# A nanobody against Sm D2, mutation by mutation

The starting design was a nanobody that sat against the largely hydrophobic strands of small nuclear ribonucleoprotein Sm D2, a core spliceosomal protein. Every structure here, and every gain, loss or tie in binding, was computed rather than measured.

Target: MSDPKIQELLTKPRSDLTEYEIAQLEEHEFSAGPLSILQTAVRSHIQVLISIRNNRKLLARVKAFDRHCNMVLENVKEMWTETPRLANGKKGRPVNKDRFISKMFLRGDSVILVLLS

Starting design: QVQLVESGGGLVQAGGSLRLSCAASGSTFKDAVYGWYRQAPGKERELVAAIFLDDDFTYYADSVKGRFTISRDNAKNTVYLQMNSLKPEDTAVYYCAATRGFILTFYWGQGTQVTVSS

Predicted starting complex, target first:
């Protein structure tokens, strides 16, 4: 059941909403909508494991996000796997790699999925 | 809709091993992520290990790295957690969870108890 005040606000054109009313709708979207996992991570200071399109995984603290999943991340451990080529041209064993990034901006269009850790 | 059933828990002495199984029924997709979570009494649920089915990337919490191994058997739609060198601090209810893409609903199993005696 949606909050009756939120339902009333959803019936109005955005141009008729005050800044306060827009903030109420945004809060509802982040607490009840698809992005609630990111809101939980920010408010509870929980790390997230993020899969991004270049087969990289990010373990990070989310400082901020927006409705497009753009994120400001801190204390990022970027992780990936490389498969080296041996002298005979054949694939060697996959090797796990990582690096530390103290702070970064992540474009939402790069995000495949987010897992709370 | 996905249903998850954990098995393989039990009582084991410190230093011992257990293998947990998570059998999935329903749709299983190549872009799914399976995770093992655990919750000890009085503590919050924590992610222990995850496997990304699209590229086989595995993640382990620092507390279990080197001791636990997550794996899968696609033919049986089953994900495993091999737990070696068990410690009393590993005592918890272990839950299998699955998610896909930006699906906000995790599918959870009912949990299996693991008790490690000293």
């Amino acid at each position: 059941m949606s909050d009756p005040k939120i339902q009333e606000l959803l019936t109005k054109p955005r141009s008729d909403l005050t800044e306060y009313e827009i903030a109420q709708l945004e809060e509802h979207e982040f607490s009840a909508g698809p992005l609630s996992i990111l809101q939980t991570a920010v408010r509870s200071h929980i790390q997230v494991l993020i899969s991004i399109r270049n087969n990289r995984k990010l373990l990070a603290r989310v400082k901020a996000f927006d409705r497009h999943c753009n994120m400001v991340l801190e204390n990022v451990k970027e992780m990936w796997t490389e498969t080296p080529r041996l002298a005979n041209g054949k694939k060697g064993r996959p090797v796990n790699k990582d690096r530390f990034i103290s702070k970064m901006f992540l474009r939402g269009d790069s995000v495949i999925l987010v897992l709370l850790s | 809709q996905v249903q998850l059933v954990e098995s393989g828990g039990g009582l084991v002495q410190a230093g011992g091993s257990l293998r947990l199984s998570c059998a999935a029924s329903g749709s299983t997709f190549k872009d799914a992520v399976y995770g093992w979570y655990r919750q000890a009494p009085g503590k919050e649920r924590e992610l222990v290990a995850a496997i990304f089915l699209d590229d086989d990337f595995t993640y382990y919490a620092d507390s279990v790295k080197g001791r636990f191994t997550i794996s899968r058997d696609n033919a049986k739609n089953t994900v495993y957690l091999q737990m070696n060198s068990l410690k009393p601090e590993d005592t918890a209810v272990y839950y299998c969870a699955a998610t896909r893409g930006f699906i906000l609903t995790f599918y959870w199993g009912q949990g299996t108890q693991v008790t490690v005696s000293s």

Numbering is sequential along each chain, not by an antibody scheme. In the binder's CDR2 loop, Phe52, Phe57 and Tyr59 covered a patch around target Leu49, Lys57 and Met79, while Asp55 formed a salt bridge with that lysine. CDR1's Val33 rested on target Leu113. In CDR3, Phe102 met target Cys69 and Val111, Leu104 met target Pro34, and Phe106 met target Leu115.

## The CDR2 aromatics

With Phe57→Ser, the binder was predicted to bind far less readily. The ring had lain against target Lys57 and Met79, a surface that a small polar serine would cover poorly. No reliable pose emerged, so lost packing was only a likely explanation.

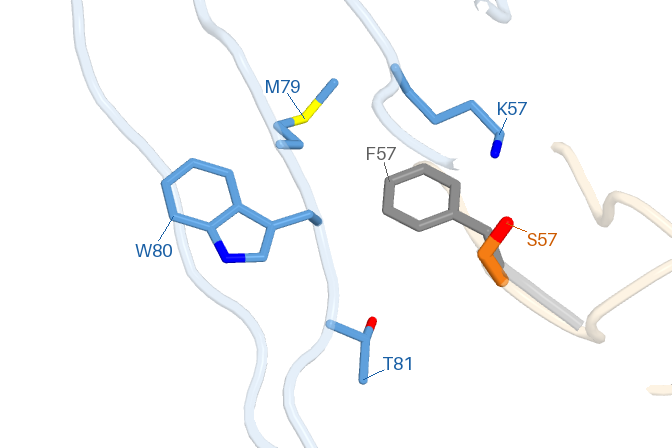
Phe57→Ser laid onto the earlier pose, with the old side chain gray, the new one orange, and target Lys57, Met79, Trp80 and Thr81 blue. These views use one predicted model apiece and draw its polar contacts as dashes; only those that persist from model to model count as bonds in the text.

Predicted binding by the Tyr59→Arg variant fell far behind that of the running best, still the starting design. Tyrosine had packed against target Leu49 and Leu59. The variant could not be placed with confidence, perhaps because a flexible, charged side chain suited those leucines poorly.

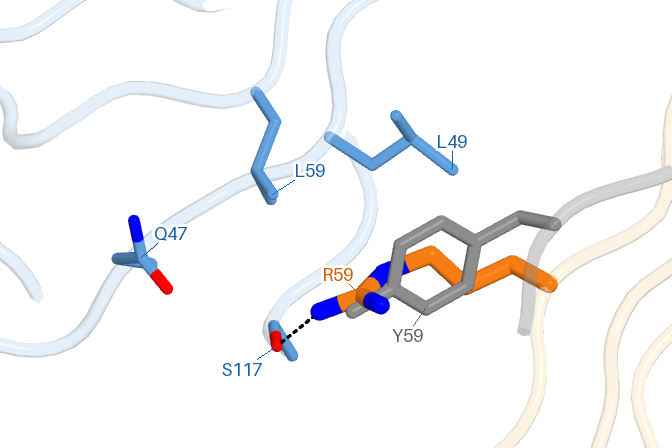
Tyr59→Arg beside target Gln47, Leu49, Leu59 and Ser117.

## CDR3 and the target's last strand

Per the model, Val33→Ala, Ile103→Thr and Leu104→Trp together probably enhanced recognition, and all three were carried forward. Where leucine had met target Pro34, Trp104 nestled among target Leu35, Leu38, Cys69, Val111 and Val114 and hydrogen-bonded to the backbone of target Ile112. An indole suits such a site, offering both a broad nonpolar face and an NH donor.

Binder Phe102 gave up its contacts there, while Phe57 gained target Trp80. Ala33 only grazed target Leu113 and Leu115, and Thr103 brushed target Pro34. Tryptophan's contacts were the most striking, but its contribution was not isolated.

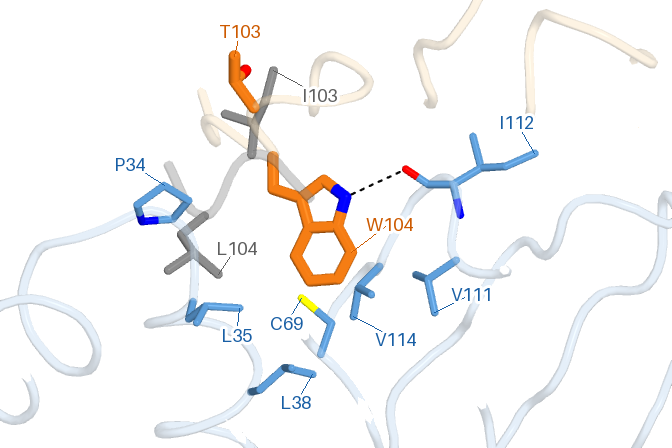
Leu104→Trp and Ile103→Thr, with the old binder laid onto the new pose, near target Pro34, Leu38, Cys69, Val111 and Ile112.

Given Thr99→Val in CDR3, the binder was expected to bind more readily, and this became the running best. Both side chains packed against target Leu115, but exchanging a hydroxyl for a methyl plausibly matched the leucine better without adding bulk. Ala33 also settled onto target Leu113, Phe52 reached target Leu115, and Phe102 gained a backbone-to-backbone hydrogen bond with target Ile112.

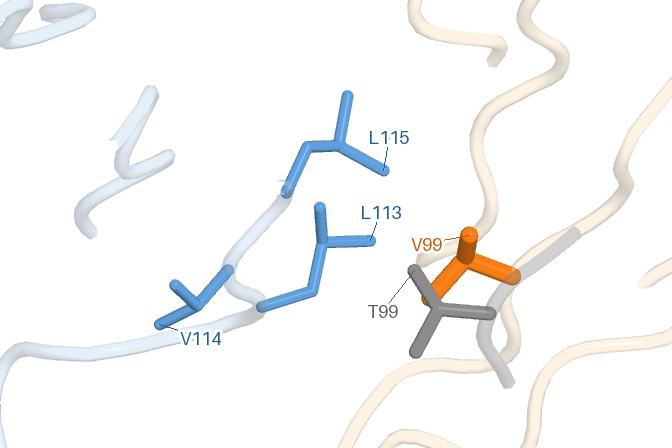
Thr99→Val beside target Leu113, Val114 and Leu115.

Computed binding by the design combining Asp55→Glu, Tyr59→Asn and Val99→Ile trailed the running best by a wide margin. The old residues had supplied, respectively, the salt bridge to target Lys57, packing against target Leu49 and Met79, and contact with target Leu115. Two side chains lengthened and one ring disappeared, but with no dependable pose the cause remained unresolved.

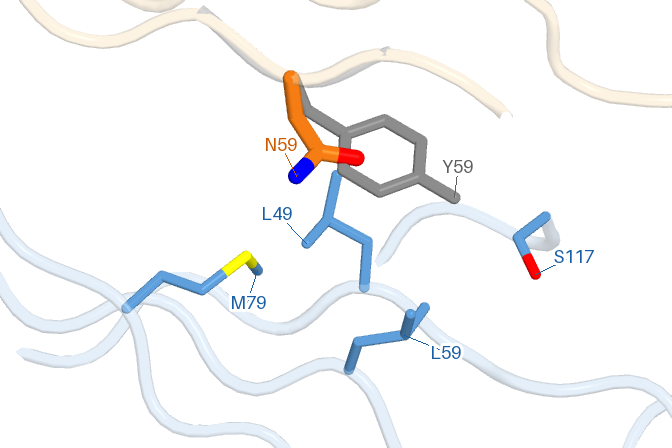
Tyr59→Asn laid onto the earlier pose, near target Leu49, Leu59, Met79 and Ser117.

The model indicated that Gly101→Thr in CDR3 probably impaired recognition. Glycine had only skimmed target Ile112 and Leu113, whereas threonine packed against both, so the contacts did not explain the loss. The loop may have needed glycine's backbone freedom.

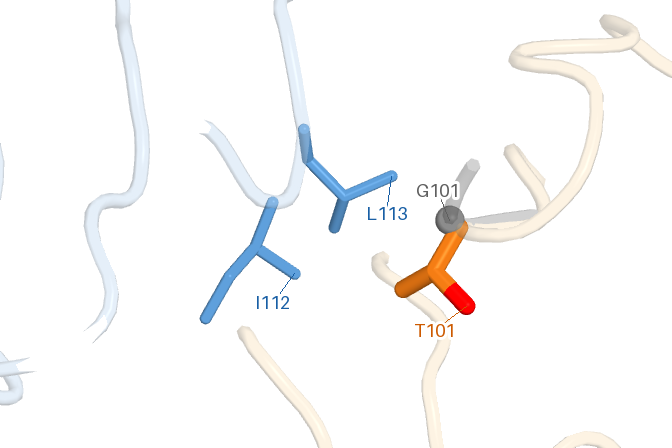
Gly101→Thr beside target Ile112 and Leu113.

## CDR2 around target Lys57

Carrying Asp55→Thr, the binder was predicted to bind much less readily. Aspartate had paired with target Lys57, while neutral threonine made no lasting contact with the target. This suggested that the charge pairing mattered considerably.

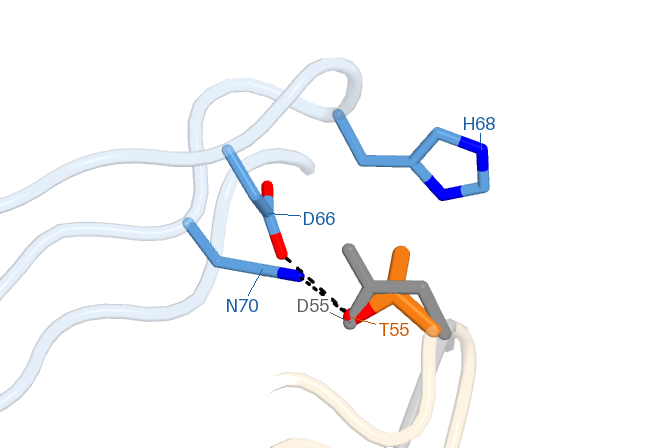
Asp55→Thr, with the old binder laid onto the new pose and target Asp66, His68 and Asn70 drawn.

Modelled binding by a Phe57→Ser variant, this time made from the current running best, trailed that of its parent. Serine hydrogen-bonded to target Lys57, but the ring's packing against target Lys57, Met79 and Trp80 was gone, as was binder Phe102's backbone bond. The penalty was milder than before, possibly because the revised interface helped hold the binder in place.

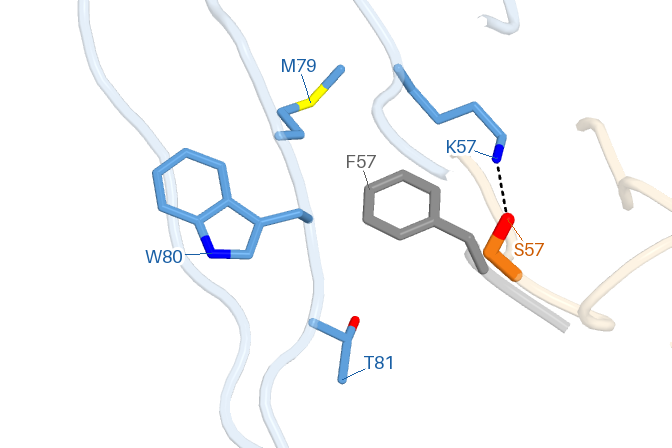
Phe57→Ser beside target Lys57, Met79, Trp80 and Thr81.

According to the model, Phe52→Glu probably impaired recognition severely. Phenylalanine had spanned target Leu49, Ser51, Lys57, Leu113 and Leu115, and the variant found no convincing pose. Despite the nearby lysine, burying a carboxylate among leucines would likely be costly.

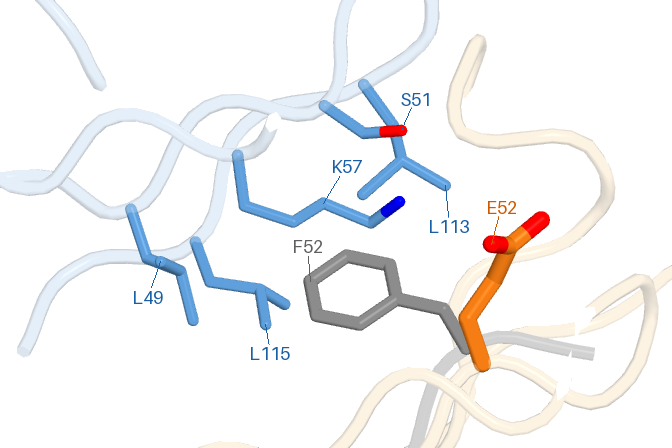
Phe52→Glu laid onto the earlier pose, among target Leu49, Ser51, Lys57, Leu113 and Leu115.

## The leucine patch and its rim

With Ala32→Trp, Ala33→Val and Val99→Tyr, the binder was expected to bind far less readily. Val33 and Tyr99 both met target Leu113, and Tyr99 kept target Leu115, but Trp32 in CDR1 found no steady partner. The pose shifted, bringing CDR3 against target Leu25 and Glu29, while binder Phe52 lost some packing and Phe102 its backbone bond. The combined bulk may have crowded the interface.

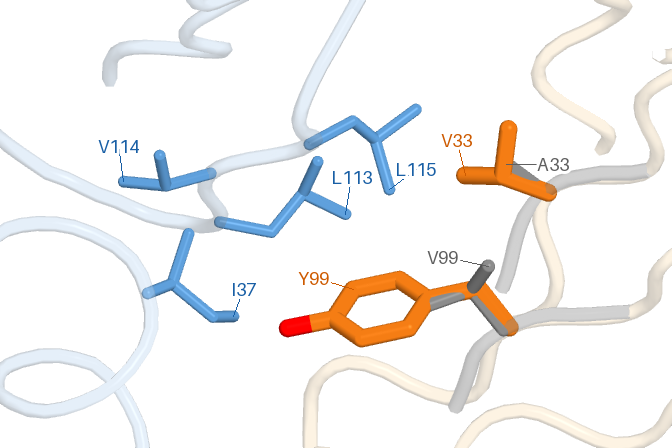
Val99→Tyr and Ala33→Val, with the old binder laid onto the new pose, near target Ile37, Leu113, Val114 and Leu115.

Predicted binding by the Asp31→Ser, Phe52→Val and Phe106→Leu design lagged far behind the running best. Asp31 had rested on target Ile112, Phe52 on the target's leucine patch, and Phe106 on target Ile37 and Leu115. Shrinking all three may have removed too much packing, though there was no trustworthy pose to confirm it.

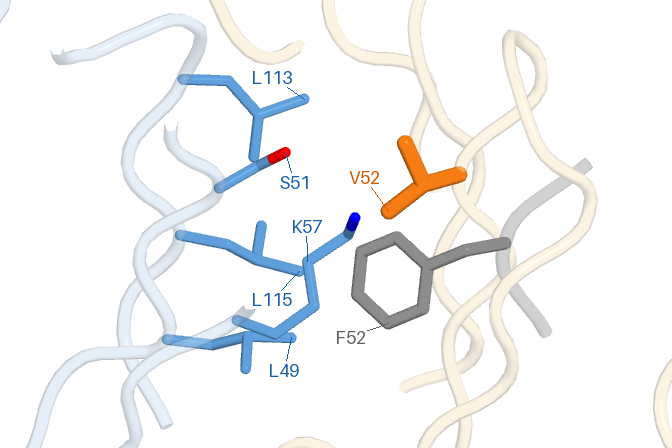
Phe52→Val among target Leu49, Ser51, Lys57, Leu113 and Leu115.

Per the model, Phe106→Gln probably enhanced recognition, and it was carried forward. Glutamine kept the contact with target Ile37 but let go of target Leu115. Contacts alone did not explain the gain, although a polar amide may have suited a partly exposed position better than a ring.

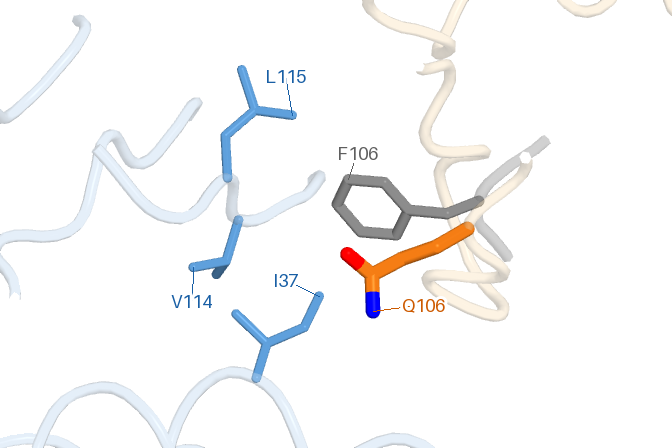
Phe106→Gln beside target Ile37, Val114 and Leu115.

After Phe52→Tyr, the binder was predicted to bind much less readily. Tyrosine retained most of the ring's partners but lost target Leu115. Such a large cost for one hydroxyl suggested a snug site with little tolerance for extra size or polarity.

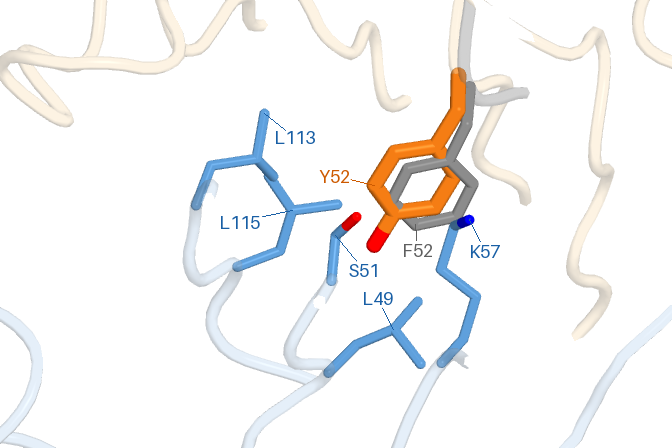
Phe52→Tyr among target Leu49, Ser51, Lys57, Leu113 and Leu115.

Computed binding by the Ala32→Trp, Gly101→Thr and Gln106→Trp design fell far short of the running best. Trp32, like alanine, only brushed target Leu113. Thr101 pressed against target Ile112 and Leu113, and Trp106 reached target Leu115 as well as Ile37. These added contacts did not account for the decline, though Gly101→Thr had already been unfavorable alone.

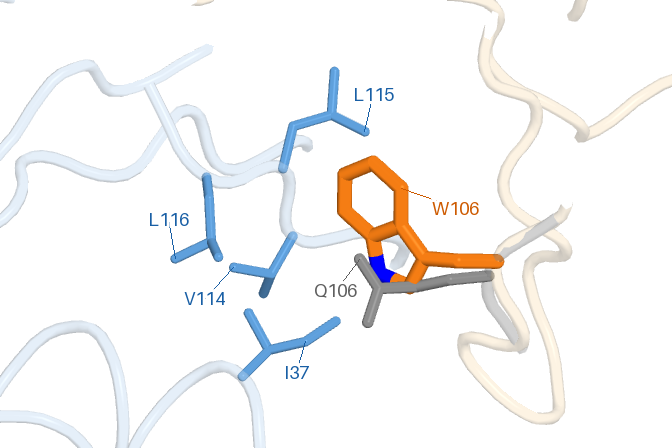
Gln106→Trp beside target Ile37, Val114, Leu115 and Leu116.

In the model, Thr103→Asp probably left recognition intact, and the running best was unchanged. Either residue merely grazed target Pro34, consistent with a peripheral position that could accept a charge.

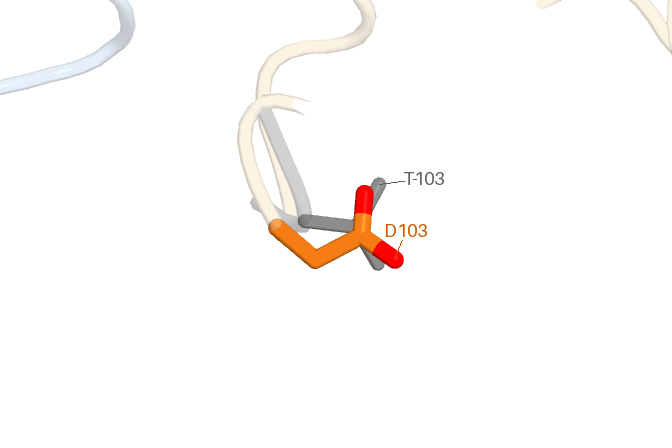
Thr103→Asp, with no target residue close enough to be drawn.

Bearing Asp31→Thr, Ala32→Phe and Tyr59→Leu, the binder was expected to bind far less readily. Phe32 packed against target Leu113, but Thr31 lost target Ile112, and Leu59 kept target Leu49 without Met79. The pose shifted, and Ala33 and Gln106 also lost their packing. No single mutation could be blamed.

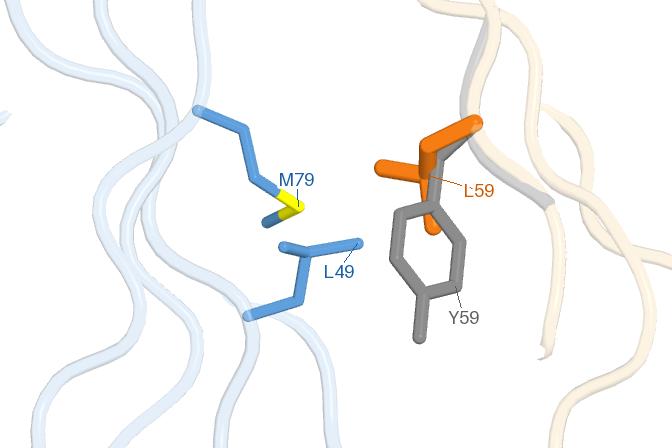
Tyr59→Leu, with the old binder laid onto the new pose, near target Leu49 and Met79.

## The whole interface

The best design overall carried Val33→Ala, Thr99→Val, Ile103→Thr, Leu104→Trp and Phe106→Gln. Its predicted binding far surpassed that of the starting design, and its interface was modelled with confidence.

Final design: QVQLVESGGGLVQAGGSLRLSCAASGSTFKDAAYGWYRQAPGKERELVAAIFLDDDFTYYADSVKGRFTISRDNAKNTVYLQMNSLKPEDTAVYYCAAVRGFTWTQYWGQGTQVTVSS

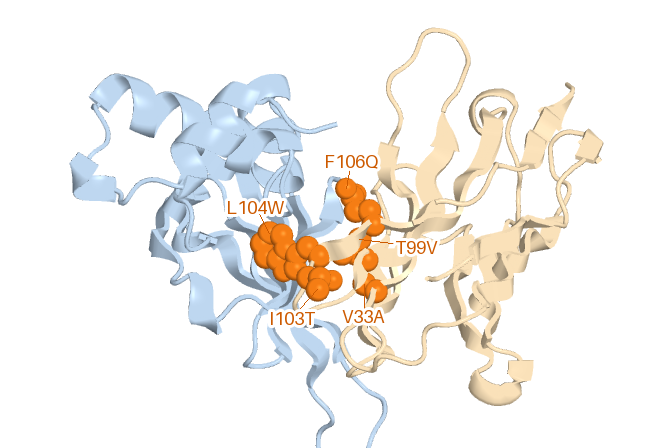
The final complex, with the target pale blue, the binder pale orange and side chains that differ from the start as orange spheres.

The predictions favored a binder that covered Sm D2's hydrophobic strands with closely fitted side chains. In CDR2, that meant phenylalanine at 52, aromatic rings at 57 and 59, and aspartate at 55 opposite target Lys57. In CDR3, they favored compact, nonpolar Val99, glycine at 101 and glutamine at 106. Trp104, introduced alongside Ala33 and Thr103, filled the site around target Leu38 and Val111, while position 103 tolerated a charge.

The predictions disfavored removing the CDR2 rings, making position 52 more polar, or neutralizing position 55. Every design with a bulky residue at 32 also fared poorly, though always with other mutations present. Extra contact alone was no guarantee of better predicted binding.